Shaping a minibinder against a YbaB/EbfC family protein

A phenylalanine, set on a helix among methionines and leucines, was the landmark of the site studied on this YbaB/EbfC family nucleoid-associated protein from Actinoallomurus. The binder was a 70-residue minibinder with two helices. All structures were modelled, and all effects on binding were computed from those models rather than measured.

Target sequence: MTMPDPEDPSAPHLDAGMRRILTDFESEMEPLRALRQEMAELRGKGEAAGGQVTVEVTAAGVLTGVEFGPRALRLDRQALSAAILEASGKAVEDATTRLAELMGEGMAPFIEEADRFLDGLA

Starting binder: SEILEKAIEYLIEILEEQIDLIELLEEAEKKTDDPEDRAVLKKKADDIRPEFPINIGFLFILIFAAARAR

Computed backbone of the complex, before any changes:
Amino acid sequence: MTMPDPEDPSAPHLDAGMRRILTDFESEMEPLRALRQEMAELRGKGEAAGGQVTVEVTAAGVLTGVEFGPRALRLDRQALSAAILEASGKAVEDATTRLAELMGEGMAPFIEEADRFLDGLA
Amino acid sequence: SEILEKAIEYLIEILEEQIDLIELLEEAEKKTDDPEDRAVLKKKADDIRPEFPINIGFLFILIFAAARAR
């Protein structure tokens, strides 16, 4: 009798308890890997100075871009610095909002299972 | 936000499961004499280990976002 694929978590060499643990782990990890990919692509944007200063950040709040419109350099140095800080703050708020939305969607399967469990108790 | 805090709790549970699973695989590898079984257990542990630091980074992103949302 030949063994199934030895890379399979359910291979006959592993006992039933270990196979269940590995299967449960992979079931939890697949949605998490999808969320990590979406988080890596997530960007927040913010504007200031009437749209003349635009900032983009990652989910972690790391700057990925600063853009100046045609009239941005009419601002003096202090006003430009303030506009960059304002746009950055808005970009971080936007990223935070988008991240919360992403997490709410990514947890939907867990929420649905909890709801089915609670309905079964009613 | 409450959503971000729930996501943090969920990720912490996953991280705890990762630690437990790595420990279980390492203990099982020590107890297993069959070379094929040891190779399978070692491969599983080697597949899981890189996930841990990635998920820690993910956890920090969520923690900082939750702090910003307060």

Each round changed the incumbent, the best binder up to that point.

1. Isoleucine 14, which lay against target Leu32 from the first helix, was changed to phenylalanine. Predicted affinity rose, and the variant became the incumbent. The ring reached target Phe25, Glu28, Met29 and Leu32, probably filling a largely nonpolar hollow that isoleucine could not span.

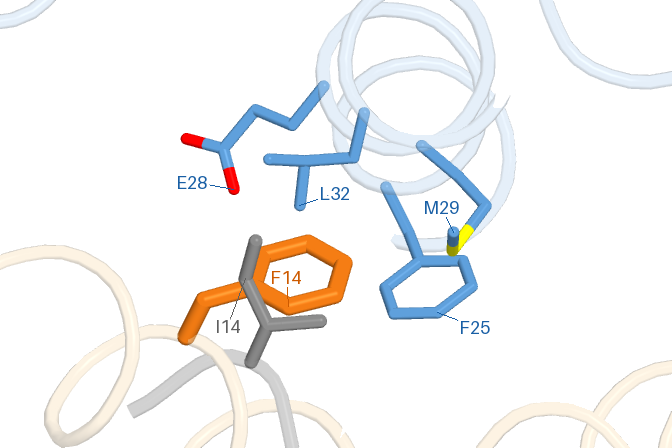
Isoleucine 14 (gray) to phenylalanine (orange), with target Phe25, Glu28, Met29 and Leu32 in blue. Each close-up shows one of several predicted models, with close polar atoms joined by dashes; only those that persist from model to model count as bonds in the text.

2. Leucine 21, on target Leu22 and Phe25, was changed to arginine; phenylalanine 58, on target Arg36, Met39 and Met103, to tyrosine; and arginine 68, hydrogen-bonded to target Thr96 and the Ala59 backbone, to aspartate. The combination was computed to be highly unfavorable. No reliable binding mode emerged, perhaps because polar groups entered greasy patches while aspartate fell short of the arginine's partners.

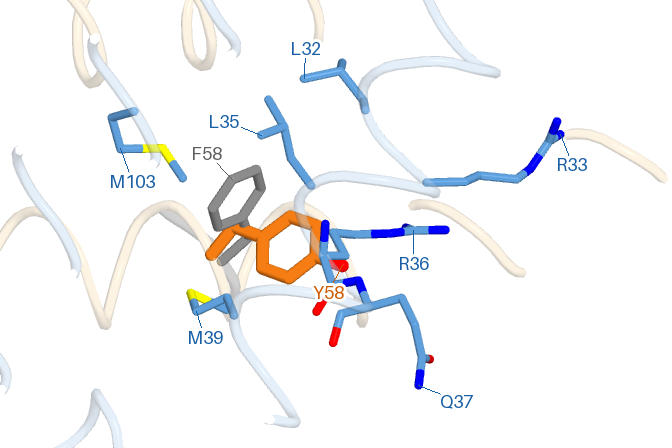
Phenylalanine 58 to tyrosine, overlaid on the earlier pose near target Arg36, Met39 and Met103.

3. Leucine 11, grazing target Leu32, was changed to phenylalanine; glutamine 18, on target Phe25, to arginine; and alanine 65, grazing target Thr96 and Leu99, to leucine. Predicted affinity fell sharply. The binder's placement became uncertain, possibly because the larger side chains crowded the interface.

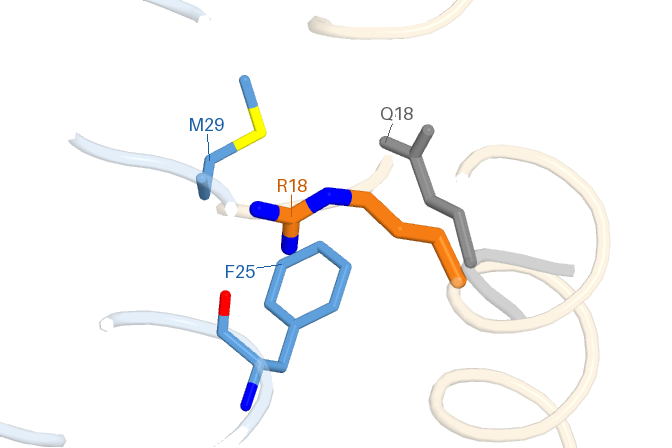
Glutamine 18 to arginine, overlaid on the earlier pose beside target Phe25 and Met29.

4. Isoleucine 3, on target Met103, was changed to phenylalanine; phenylalanine 58, on target Arg36, Met39 and Met103, to glutamine; and arginine 68, at target Ala59, Val92 and Thr96, to threonine. The variant greatly underperformed in silico. It could not be positioned with confidence, and lost packing at 58 or lost reach at 68 may have contributed.

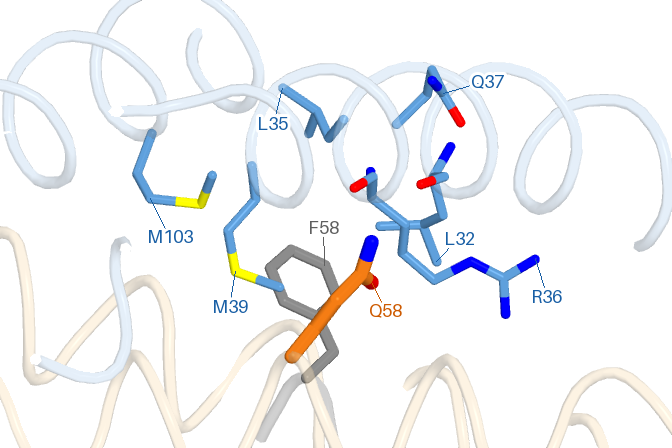
Phenylalanine 58 to glutamine, overlaid on the earlier pose near target Arg36, Met39 and Met103.

5. Phenylalanine 14, in the hollow between target Phe25 and Leu32, was changed to isoleucine; aspartate 37, hydrogen-bonded to target His13, to lysine; and isoleucine 48, on target Phe25, to leucine. These changes were predicted to impair binding severely. The binder shifted, and although Leu48 kept its contact, Ile14 only skimmed the hollow and Lys37 found no steady partner. Round 1 suggested that removing the ring explained part of the loss.

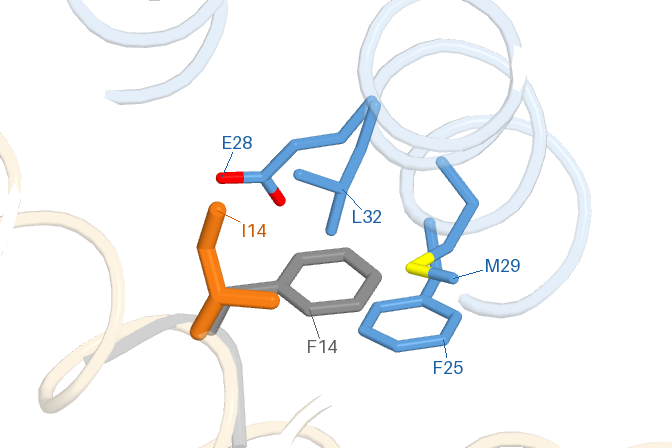
Phenylalanine 14 to isoleucine, with target Phe25, Glu28, Met29 and Leu32.

6. Tyrosine 10, on target Met107 and Phe110, was changed to histidine; aspartate 34, a loop residue brushing target His13, to glutamine; and phenylalanine 58, on target Arg36, Met39 and Met103, to tryptophan. Predicted affinity fell. His10 traded target Met107 for Ile111, Trp58 traded target Met103 for Ala40, and Gln34 made no lasting contact. Weaker packing on the methionines was a plausible cause.

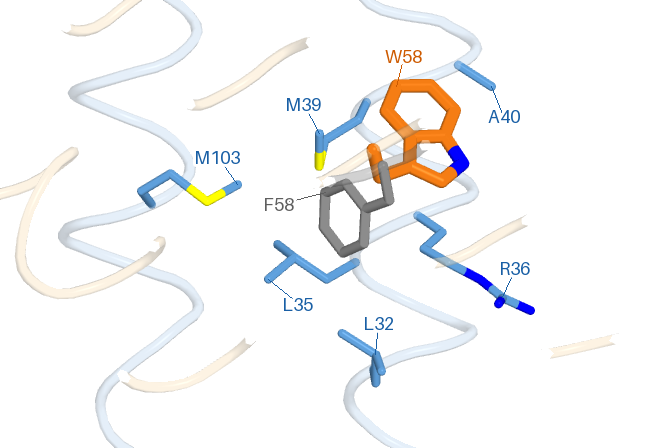
Phenylalanine 58 to tryptophan, with target Arg36, Met39, Ala40 and Met103.

7. Leucine 4, on target Leu99, Ala100 and Met103, was changed to lysine; leucine 41, on target Leu14, to histidine; and isoleucine 54, on target Arg36, to valine. The set was computed to be strongly unfavorable. No dependable complex was modelled, perhaps because both leucines had given way to polar residues on nonpolar surfaces.

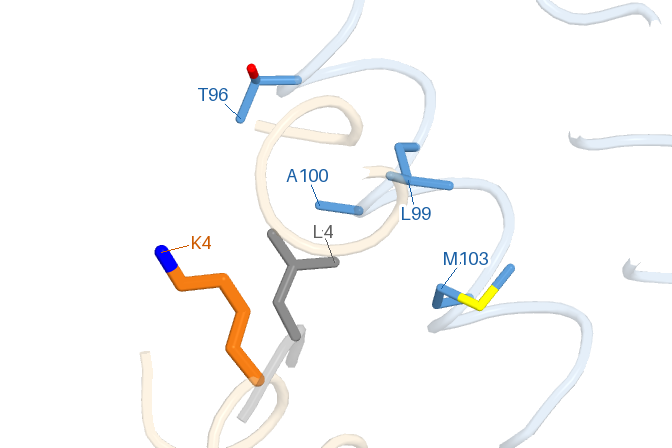
Leucine 4 to lysine, overlaid on the earlier pose near target Leu99, Ala100 and Met103.

8. Phenylalanine 14, between target Phe25 and Leu32, was changed to asparagine; glutamate 17, near the like charge of target Glu28, to glutamine; and glutamine 18, on target Phe25, to arginine. In silico, the variant underperformed by a wide margin. Its pose was unresolved, and a small amide presumably made a poor substitute for the ring, though that change was not tested alone.

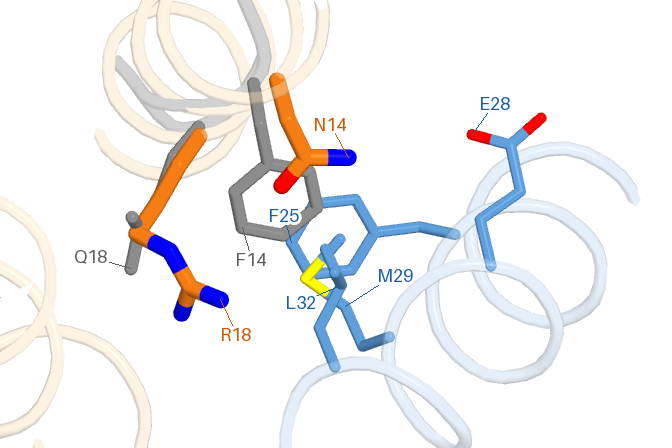
Phenylalanine 14 to asparagine and glutamine 18 to arginine, with target Phe25, Glu28, Met29 and Leu32.

9. Leucine 21, on target Leu22 and Phe25, was changed to methionine; lysine 44, on target Leu22, to leucine; and isoleucine 48, on target Phe25, to arginine. Together they were predicted to impair binding. Met21 kept both partners, Leu44 made only glancing contacts, and Arg48 left target Phe25 for Leu22 and a salt bridge with Glu26. The ion pair apparently did not repay the lost packing.

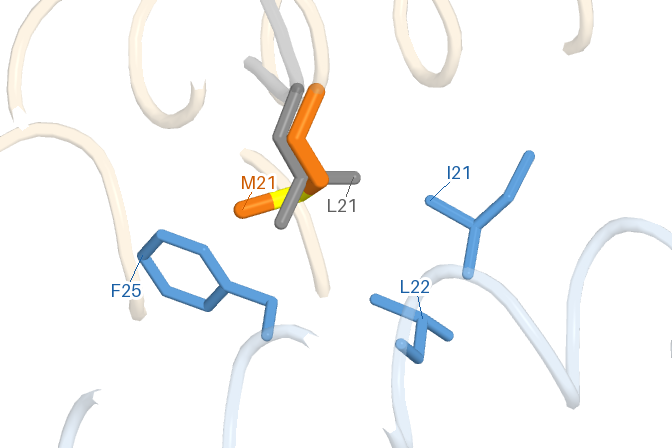
Leucine 21 to methionine, with target Ile21, Leu22 and Phe25.

10. Leucine 4, on target Leu99, Ala100 and Met103, was changed to alanine; tyrosine 10, on target Met107 and Phe110, to methionine; and leucine 24, on target Met18, to alanine. A steep fall in predicted affinity followed. The binder took up no convincing position, probably because its first helix had shed too much nonpolar surface.

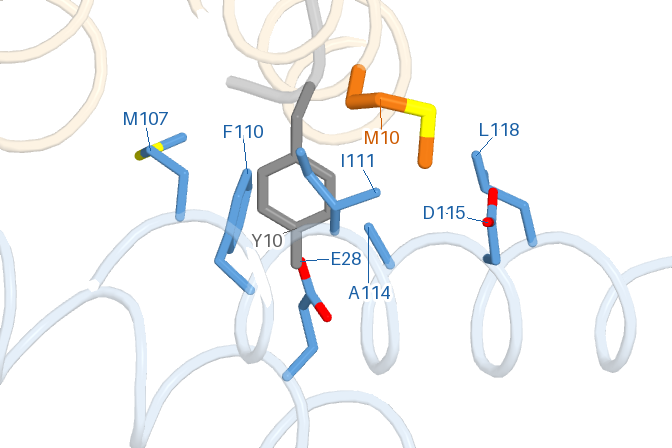
Tyrosine 10 to methionine, with target Glu28, Met107, Phe110 and Ile111.

11. Leucine 25, on target Leu22, was changed to isoleucine; isoleucine 48, on target Phe25, to valine; and phenylalanine 58, on target Arg36, Met39 and Met103, to tyrosine. The result was computed to be very unfavorable. Ile25 and Val48 kept their partners, but the binder moved and its Leu21 left target Leu22. Tyr58 hydrogen-bonded to the target Arg36 backbone and lost Met103, so its hydroxyl may have disturbed the fit.

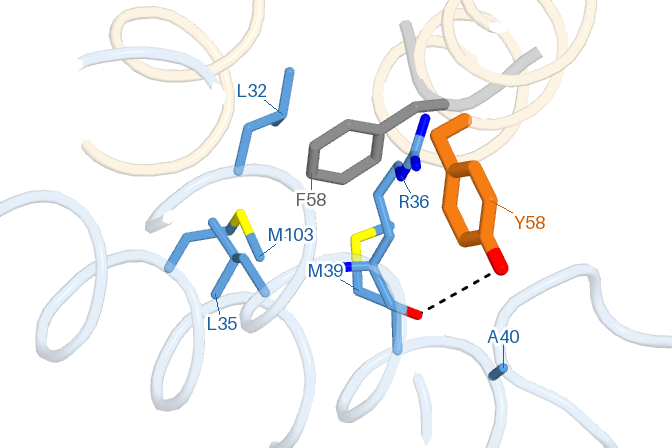
Phenylalanine 58 to tyrosine, with target Arg36, Met39 and Met103.

12. Leucine 25, resting on target Leu22, was changed to valine. The variant underperformed in silico. Val25 scarcely reached target Met18 and Leu22, suggesting that the position needed leucine's length and shape.

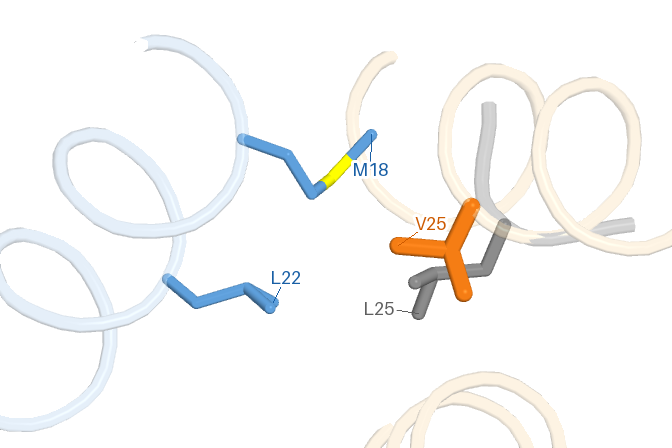
Leucine 25 to valine, with target Met18 and Leu22.

13. Lysine 44, lying against target Leu22, was changed to tyrosine. Predicted affinity was essentially unchanged, and the incumbent stood. The ring met the same leucine, apparently doing no more than the lysine's hydrocarbon stem had done.

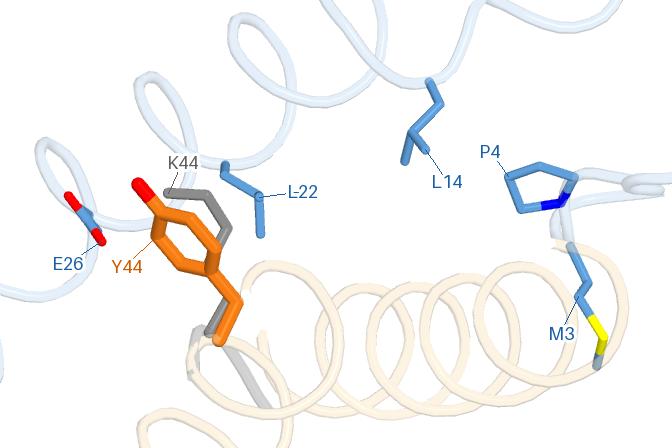
Lysine 44 to tyrosine, with target Leu14, Leu22 and Glu26.

14. Glutamate 13, which had no steady target contact, was changed to arginine; alanine 28, brushing target Met18, to lysine; and isoleucine 54, on target Arg36, to lysine. The trio was predicted to improve binding and joined Phe14 in the new incumbent. Lys28 formed a salt bridge with target Asp15, Lys54 still lay on target Arg36, and Arg13 remained unpaired. Binder Val40 also gained target Ser10 and His13, and binder Lys44 hydrogen-bonded to that serine. A firmer hold on the target's acidic N-terminal region was a likely reason, but no single change could be credited.

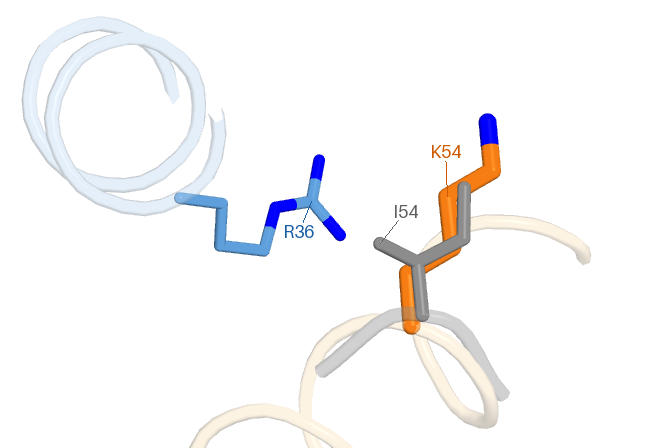
Isoleucine 54 to lysine, with target Arg36.

15. Phenylalanine 58, by then touching target Leu35, Arg36, Met39, Met103 and Met107, was changed to methionine. The change was computed to be about neutral and was not kept. Met58 exchanged target Met107 for Leu32 and retained the rest, implying that this pocket needed nonpolar bulk more than an aromatic ring.

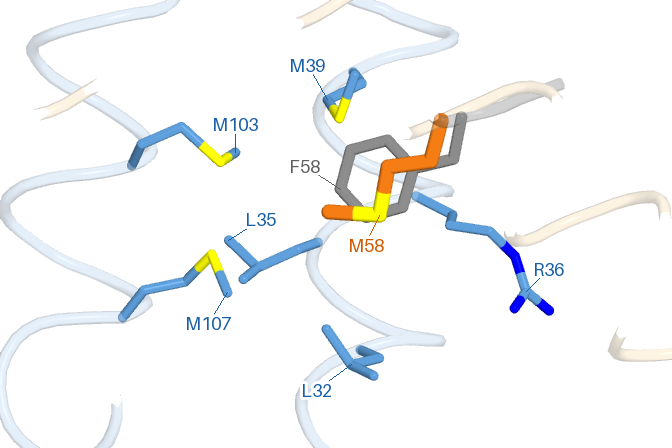
Phenylalanine 58 to methionine, with target Leu32, Leu35, Arg36, Met39, Met103 and Met107.

16. Lysine 44, at target Asp8, Ser10 and Leu22, was changed to asparagine; glutamate 51, salt-bridged to target Arg33 and Arg36, to aspartate; and proline 53, without a steady target contact, to alanine. Predicted affinity dropped steeply. No trustworthy pose remained. The shorter side chains may have missed their partners, or removing the proline may have reshaped the second helix.

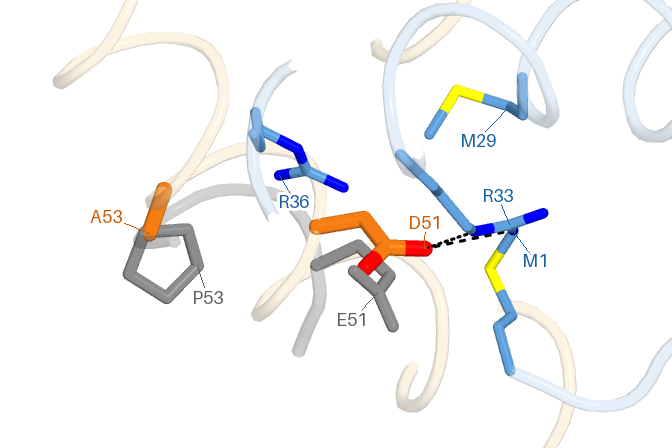
Glutamate 51 to aspartate and proline 53 to alanine, with target Met29, Arg33 and Arg36.

17. Leucine 25, on target Met18 and Leu22, was changed to asparagine; aspartate 37, hydrogen-bonded to target His13, to alanine; and leucine 62, on target Leu99 and Met103, to valine. The changes were predicted to impair binding greatly. Asn25 moved to target Ile21 and Phe25, Ala37 left the histidine for target Met18, and Val62 hardly reached its partners. The smaller residues seemed to loosen both ends of the interface.

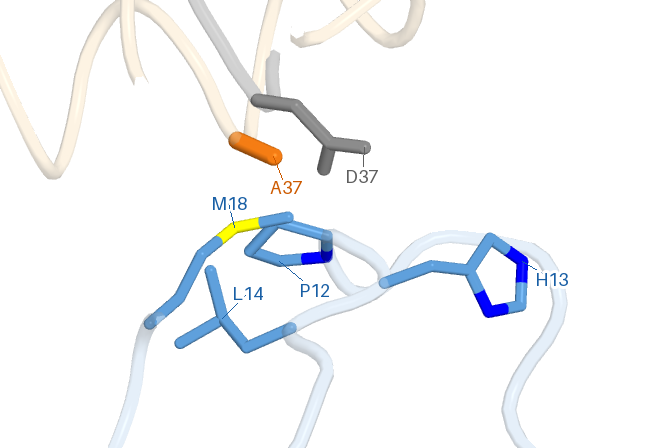
Aspartate 37 to alanine, with target His13, Leu14 and Met18.

18. Glutamate 17, close to the like charge of target Glu28, was changed to lysine. The variant performed about as well as the incumbent in silico and did not replace it. Lys17 formed a salt bridge with that glutamate, but binder Tyr10 lost its hydrogen bond to the same residue, so the effects may have cancelled.

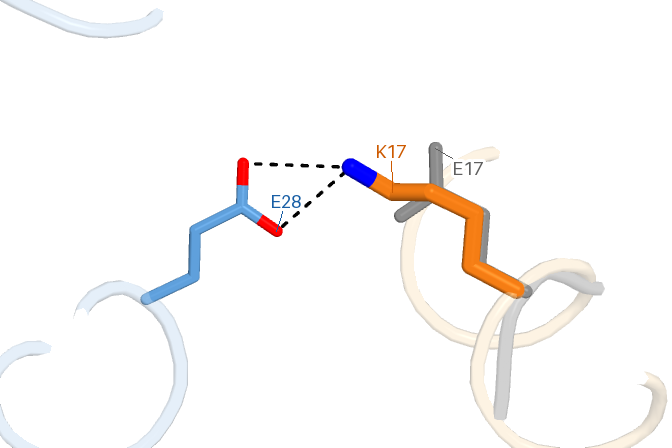
Glutamate 17 to lysine, with target Glu28.

The best design was that of round 14, carrying Arg13, Phe14, Lys28 and Lys54. It far outperformed the starting binder in silico, and its interface was modelled with confidence.

Final binder: SEILEKAIEYLIRFLEEQIDLIELLEEKEKKTDDPEDRAVLKKKADDIRPEFPKNIGFLFILIFAAARAR

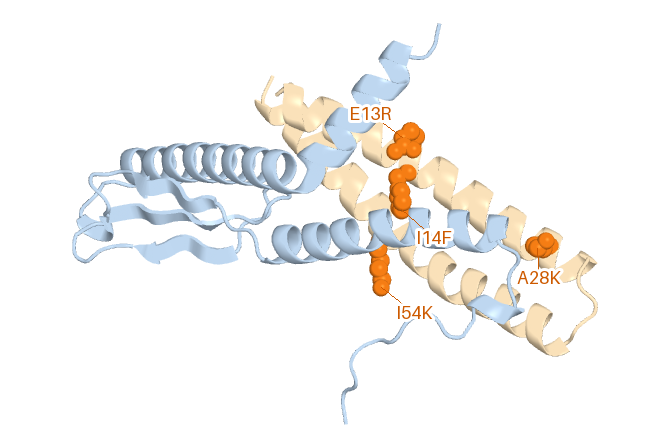
The final complex, with the target pale blue, the binder pale orange and the side chains that differ from the start as orange spheres.

The predictions favored a long nonpolar interface with polar contacts along its margins. Single changes gave the clearest evidence: phenylalanine at binder position 14 for the hollow beside target Phe25, leucine at 25 for target Met18 and Leu22, and phenylalanine or methionine at 58 for the pocket around target Met39 and Met103.

Support for other positions came from combined changes and was less certain. The favored binder kept Leu4 and Leu62 on target Leu99, Tyr10 on target Met107 and Phe110, Leu21 and Ile48 on target Phe25, and Leu41 on target Leu14. At the margins, its Lys28 paired with target Asp15, Asp37 with target His13, Glu51 with target Arg33 and Arg36, and Arg68 with target Thr96 and the Ala59 backbone. The predictions argued against shortening the packing residues, placing polar groups on the nonpolar patches, or gaining a salt bridge at the expense of an existing contact.